Side-chain preferences of a nanobody designed against a DUF7662 domain

The starting design is a nanobody (VHH) modelled against a bacterial DUF7662 domain-containing protein, where it lies across two helical stretches. Nothing here is measured: every structure and outcome comes from structure prediction.

Target: MGKYGLLADYLRHAASPVSMTFDEIDHLVGGLPASARRHRAWWANEADGRHVQARAWVQAGWRVGDVSLTQERVRFARASATDA

Starting design: QVQLVESGGGLVQAGGSLRLSCAASGFTVSDYINRWYRQAPGKEREWVAAIMPFSNNTYYADSVKGRFTISRDNAKNTVYLQMNSLKPEDTAVYYCNVLRLGPGGRIDDYWGQGTQVTVSA

Numbering is sequential along each chain, not by an antibody scheme. The binder's CDR2 and framework Trp47 cover the target's first helix around Leu6 and Asp9, while Arg35 of CDR1 and the CDR3 loop meet the target's Asp23 to Leu28. All mutations are in the binder, and each mutant is built on the reference, the best design so far.

The first mutant combines N57Y, R106H and D109L. On the target, Asn57 hydrogen-bonds to Asp9, Arg106 grazes Glu24, and Asp109 hydrogen-bonds to His27. Together the mutations appear to impair predicted binding. The mutant cannot be placed reliably, so lost hydrogen bonds are only a plausible cause.

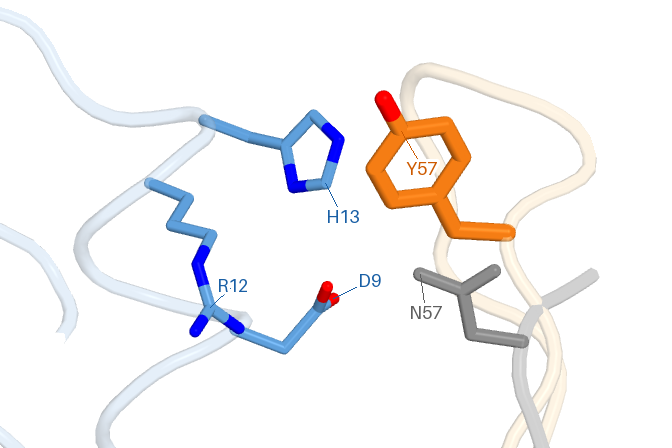
N57Y beside target Asp9, Arg12 and His13, with old side chains gray, new ones orange and target residues blue. In every panel, a dashed line is a polar contact in that particular model; a bond that most other predictions lack is treated as absent in the text.

R35T, Y59K and L101N alter residues that respectively hydrogen-bond to the target's His27–Leu28 backbone, cover its Gly5, Leu6 and Asp9, and rest against its Tyr10, Glu24 and Leu28. With these present, the binder's hold is predicted to loosen sharply. No dependable pose emerges, perhaps because both helices lose support at once.

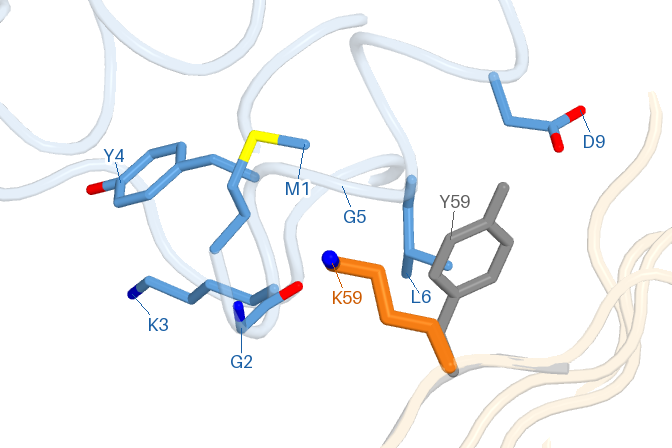
Y59K, overlaid on the reference pose, with target Gly5, Leu6 and Asp9.

In F54H, G102N and G105N, Phe54 lacks lasting contact and both glycines skim the target's Glu24. Carrying these, the mutant is predicted to bind more strongly, and it becomes the reference. His54 and Asn102 add no contacts, but Asn105 lies against target Thr21 and Glu24 and hydrogen-bonds to Glu24 and Arg73. Its amide, both donor and acceptor, probably suits these oppositely charged partners.

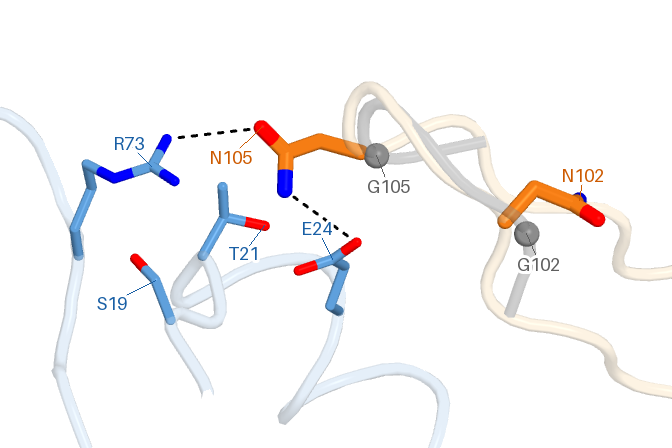
G105N and G102N near target Thr21, Glu24 and Arg73.

H54R and N56S change residues clear of the target, while N105G removes that amide. As a result, predicted affinity is lost. Arg54 and Ser56 stay clear and Gly105 merely brushes target Glu24, which points to position 105 as the source of the earlier gain.

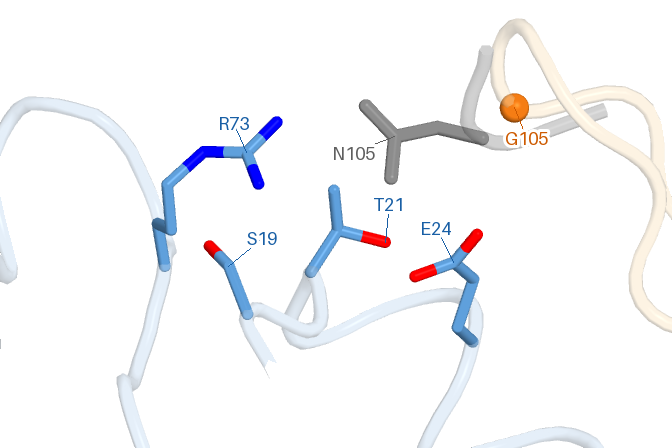
N105G near target Thr21, Glu24 and Arg73.

R35T, M52K and L101Y replace the donor to the target's His27–Leu28 backbone, a methionine against its Asp9 and a leucine against its Tyr10 and Glu24. The combination appears to impair modelled binding severely. The pose is uncertain, though threonine is probably too short to reach that backbone.

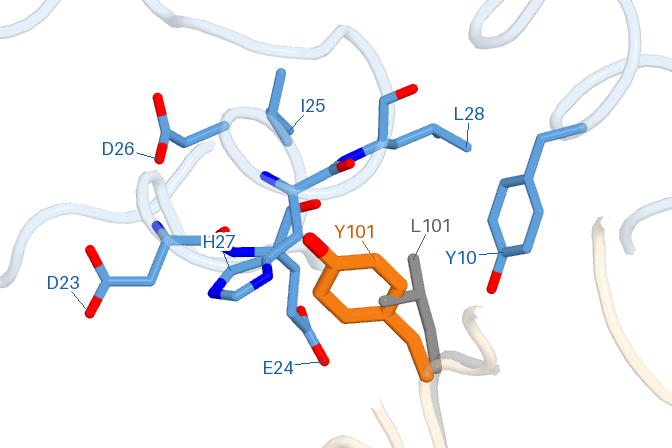
L101Y, overlaid on the reference pose, with target Tyr10, Glu24 and Leu28.

Y59S, N105D and R106Y remove the ring hydrogen-bonded to target Asp9, the amide bonded to target Glu24 and Arg73, and the arginine grazing Glu24. Provided all are present, the hold is expected to loosen greatly. Ser59 only brushes target Leu6, and Asp105 and Tyr106 lack stable contact. Serine probably leaves the helix uncovered, and Glu24 may repel the aspartate.

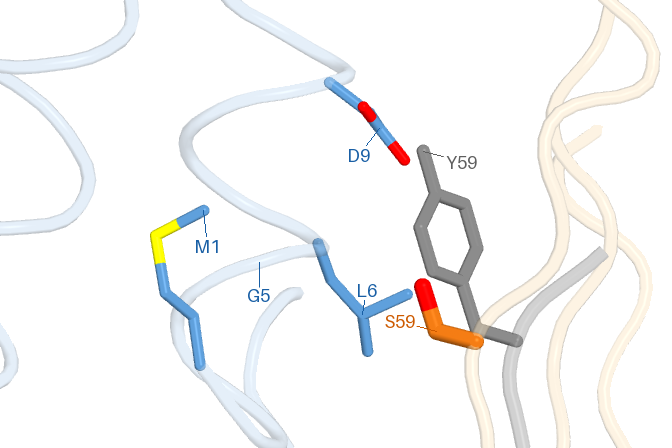
Y59S near target Gly5, Leu6 and Asp9.

R35K and R106H exchange the arginines at the target's His27–Leu28 backbone and beside its Glu24. Carrying both, the mutant is predicted to be the stronger binder, and it becomes the reference. Lys35 keeps the backbone bonds, His106 stands clear, and framework Tyr37 and Trp47 gain contact with target Gly30 and Gly2–Lys3, respectively. The slimmer lysine may let the framework settle closer, though neither mutation is tested alone.

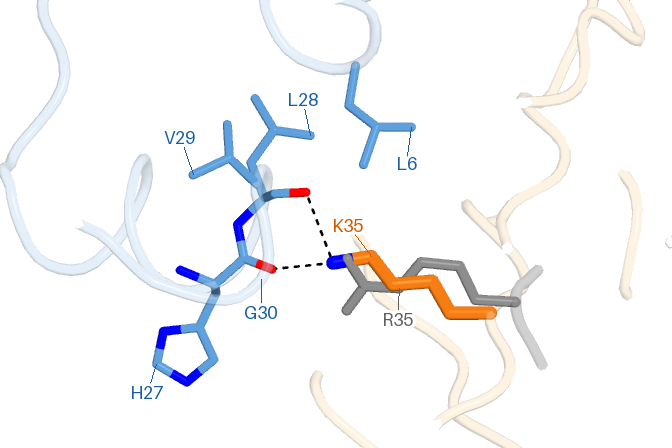
R35K near target His27, Leu28 and Gly30.

M52I and N57F affect the methionine against target Asp9 and Tyr10 and the asparagine bonded to Asp9. As a result, much computed affinity is lost. Ile52 no longer reaches Tyr10, Phe57 cannot hydrogen-bond, and the binder's Ser55 and Tyr59 also lose their bonds to Asp9. The carboxylate probably suffers among nonpolar neighbours.

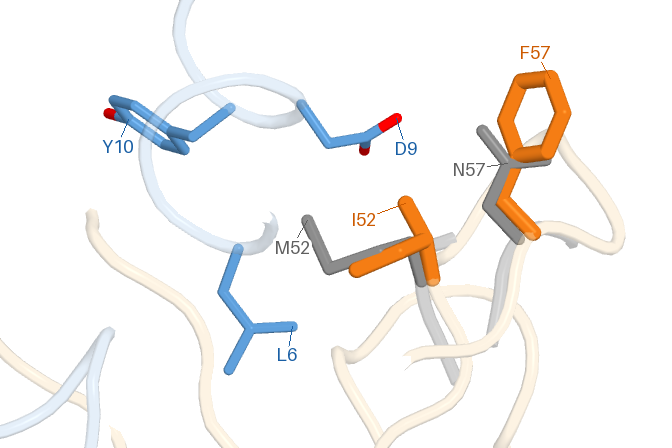
M52I and N57F near target Leu6, Asp9 and Tyr10.

K35T and I107D replace the backbone-binding lysine and an isoleucine lying along target Asp23, Glu24 and His27. The pair appears to impair predicted binding markedly. Thr35 falls out of contact and Asp107 sits close to Glu24, a likely repulsion. New hydrogen bonds from the binder's Tyr37 and Asn97 to His27 evidently do not compensate.

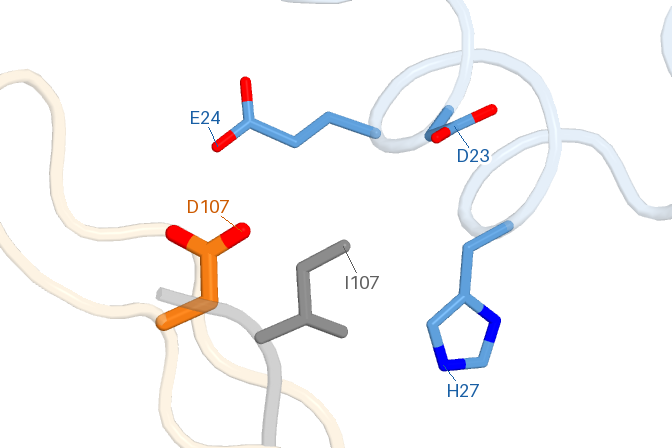
I107D near target Asp23, Glu24 and His27.

K35M, M52H and S55K alter the same lysine, the methionine at target Asp9 and Tyr10, and a serine bonded to Asp9. With these in place, the hold is predicted to loosen considerably. No trustworthy pose results, but methionine cannot supply lysine's hydrogen bonds, which may contribute.

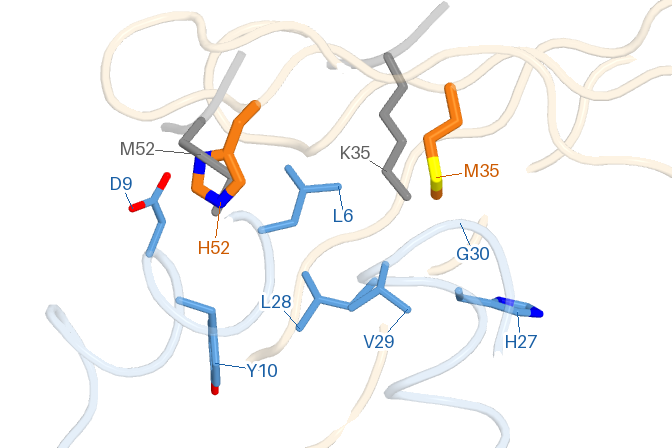
M52H and K35M near target Asp9, Tyr10, His27 and Leu28.

S55D, Y59K and L99I change the serine and tyrosine bonded to target Asp9 and a leucine against target His27 and Leu28. Carrying them, the mutant is probably a weaker binder in the model. Asp55 and Lys59 form salt bridges with target Arg12 and Asp9, respectively, but Lys59 leaves Gly5 and Ile99 leaves Leu28. The charge pairs seem not to repay the lost packing.

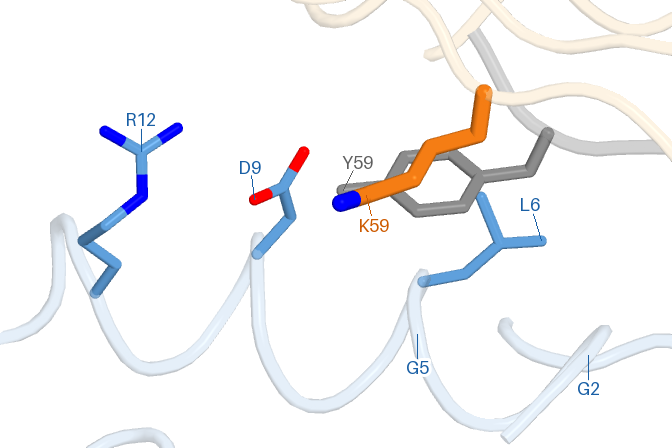
Y59K near target Gly5, Leu6, Asp9 and Arg12.

Y59W, L101F and D109R enlarge residues at the target's Gly5, Leu6 and Asp9, its Tyr10, Glu24 and Leu28, and its His27, respectively. As a result, predicted affinity falls. All retain their contacts and Phe101 adds target Met20, yet the binder's Asn105 loses target Thr21 and Glu24. The added bulk may displace CDR3.

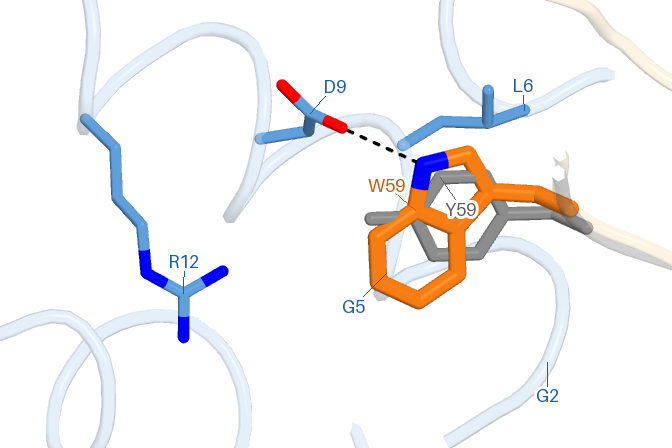
Y59W near target Gly5, Leu6 and Asp9.

S55H, Y59A and I107V replace the serine and tyrosine bonded to target Asp9 and the isoleucine along target Asp23, Glu24 and His27. They appear to impair computed binding substantially. His55 keeps its bond, but Ala59 loses Gly5 and Asp9, and Val107 retains only His27. The smaller side chains probably cover too little.

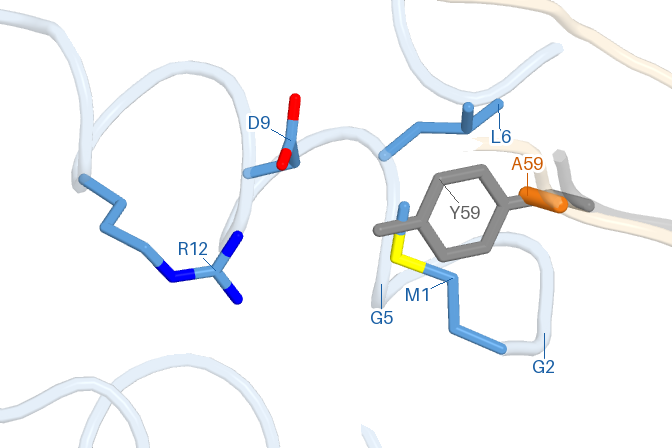
Y59A near target Met1, Gly5, Leu6 and Asp9.

K35Q, N57Y and H106R change the lysine at the target's His27–Leu28 backbone, the asparagine at its Asp9, and a histidine without contacts. Provided they are present, the modelled hold will loosen sharply. Gln35 bonds to target Lys3 instead, Tyr57 scarcely meets Asp9, and Arg106 stays clear. Polar anchoring is probably weakened on both helices.

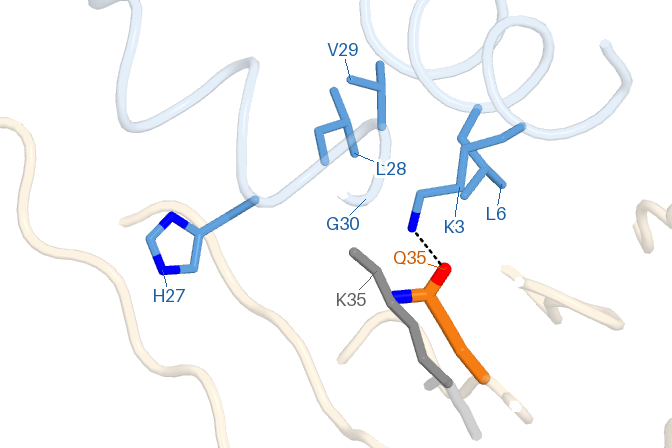
K35Q near target Lys3, His27 and Leu28.

S55K, N57R and Y59K turn the residues hydrogen-bonded to target Asp9 into cations. Carrying these, the mutant is expected to bind more weakly. Arg57 forms a salt bridge with Asp9, but Lys55 loses contact, and Lys59 leaves target Leu6 and approaches target Arg12. With that arginine nearby, the site probably tolerates little extra positive charge.

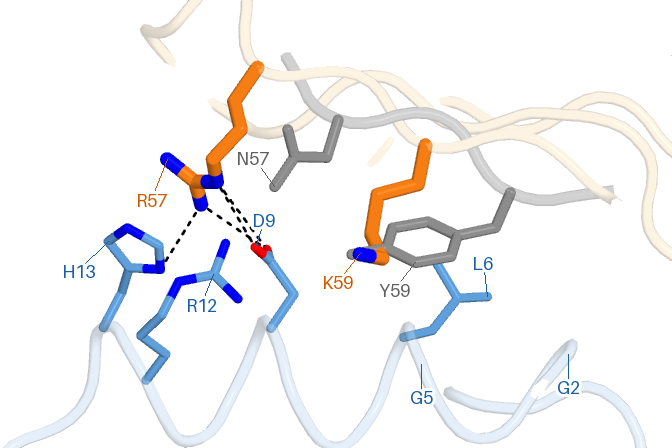
Y59K and N57R near target Asp9, Arg12 and His13.

S55D, L101S and N105T replace the serine at target Asp9, the leucine against target Tyr10, Glu24 and Leu28, and the asparagine bonded to target Glu24 and Arg73. As a result, predicted affinity drops steeply. Asp55 lies near the like-charged Asp9, while Ser101 and Thr105 merely brush Tyr10 and Glu24, respectively, and seem too short for their sites.

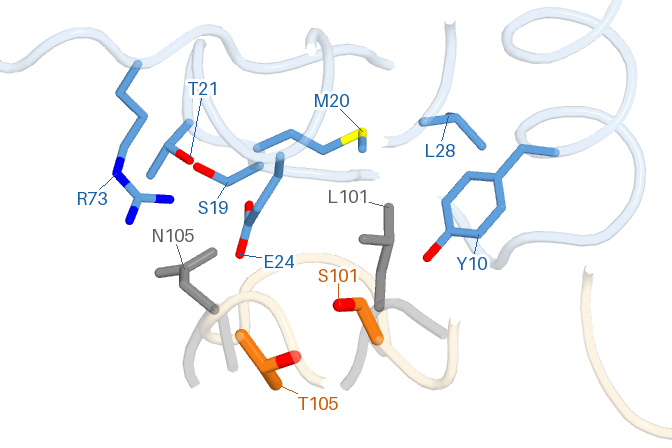
N105T and L101S near target Tyr10, Glu24, Leu28 and Arg73.

A50G, S55D and N105H alter an alanine against target Leu6, the serine at target Asp9, and the asparagine at target Thr21, Glu24 and Arg73. They appear to improve predicted binding, and the mutant becomes the reference. His105 preserves asparagine's contacts, Gly50 only grazes Leu6, and Asp55 meets target His13 but remains near Asp9. These contacts do not clearly explain the gain.

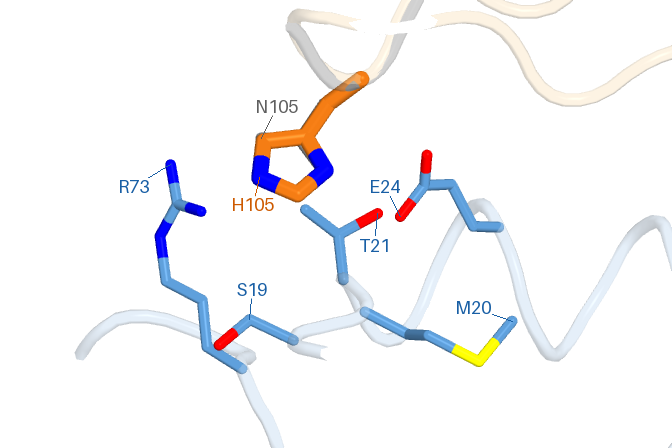
N105H near target Thr21, Glu24 and Arg73.

This last reference is the best design overall, with a confidently modelled interface and a large predicted gain over the start. It carries R35K, A50G, F54H, S55D, G102N, G105H and R106H.

Final design: QVQLVESGGGLVQAGGSLRLSCAASGFTVSDYINKWYRQAPGKEREWVAGIMPHDNNTYYADSVKGRFTISRDNAKNTVYLQMNSLKPEDTAVYYCNVLRLNPGHHIDDYWGQGTQVTVSA

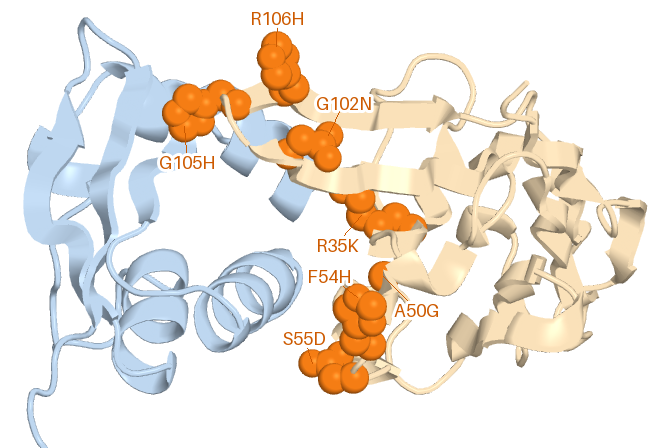
The final complex, with the target pale blue, the binder pale orange and side chains differing from the start as orange spheres.

Because the mutations come in groups, the preferences are inferences. On the target's first helix, the predictions favor binder Tyr59 covering Gly5 and Leu6 while bonding to Asp9, a small polar donor such as Asn57 at Asp9, flexible Met52 reaching Tyr10, and Trp47 near the N-terminus. On the second, they favor a long cationic donor at binder position 35, lysine in the best design, for the His27–Leu28 backbone. The binder's Leu99, Leu101 and Ile107 supply medium-sized aliphatic packing, Asp109 bonds to target His27, and histidine or asparagine at 105 links target Glu24 and Arg73.

The predictions disfavor short or neutral residues at binder position 35, aromatics at 57, shrinking 59, 101 or 107, bulk at 101, acids facing target Glu24, and clustered cations near target Arg12. New salt bridges do not appear worth the loss of existing packing.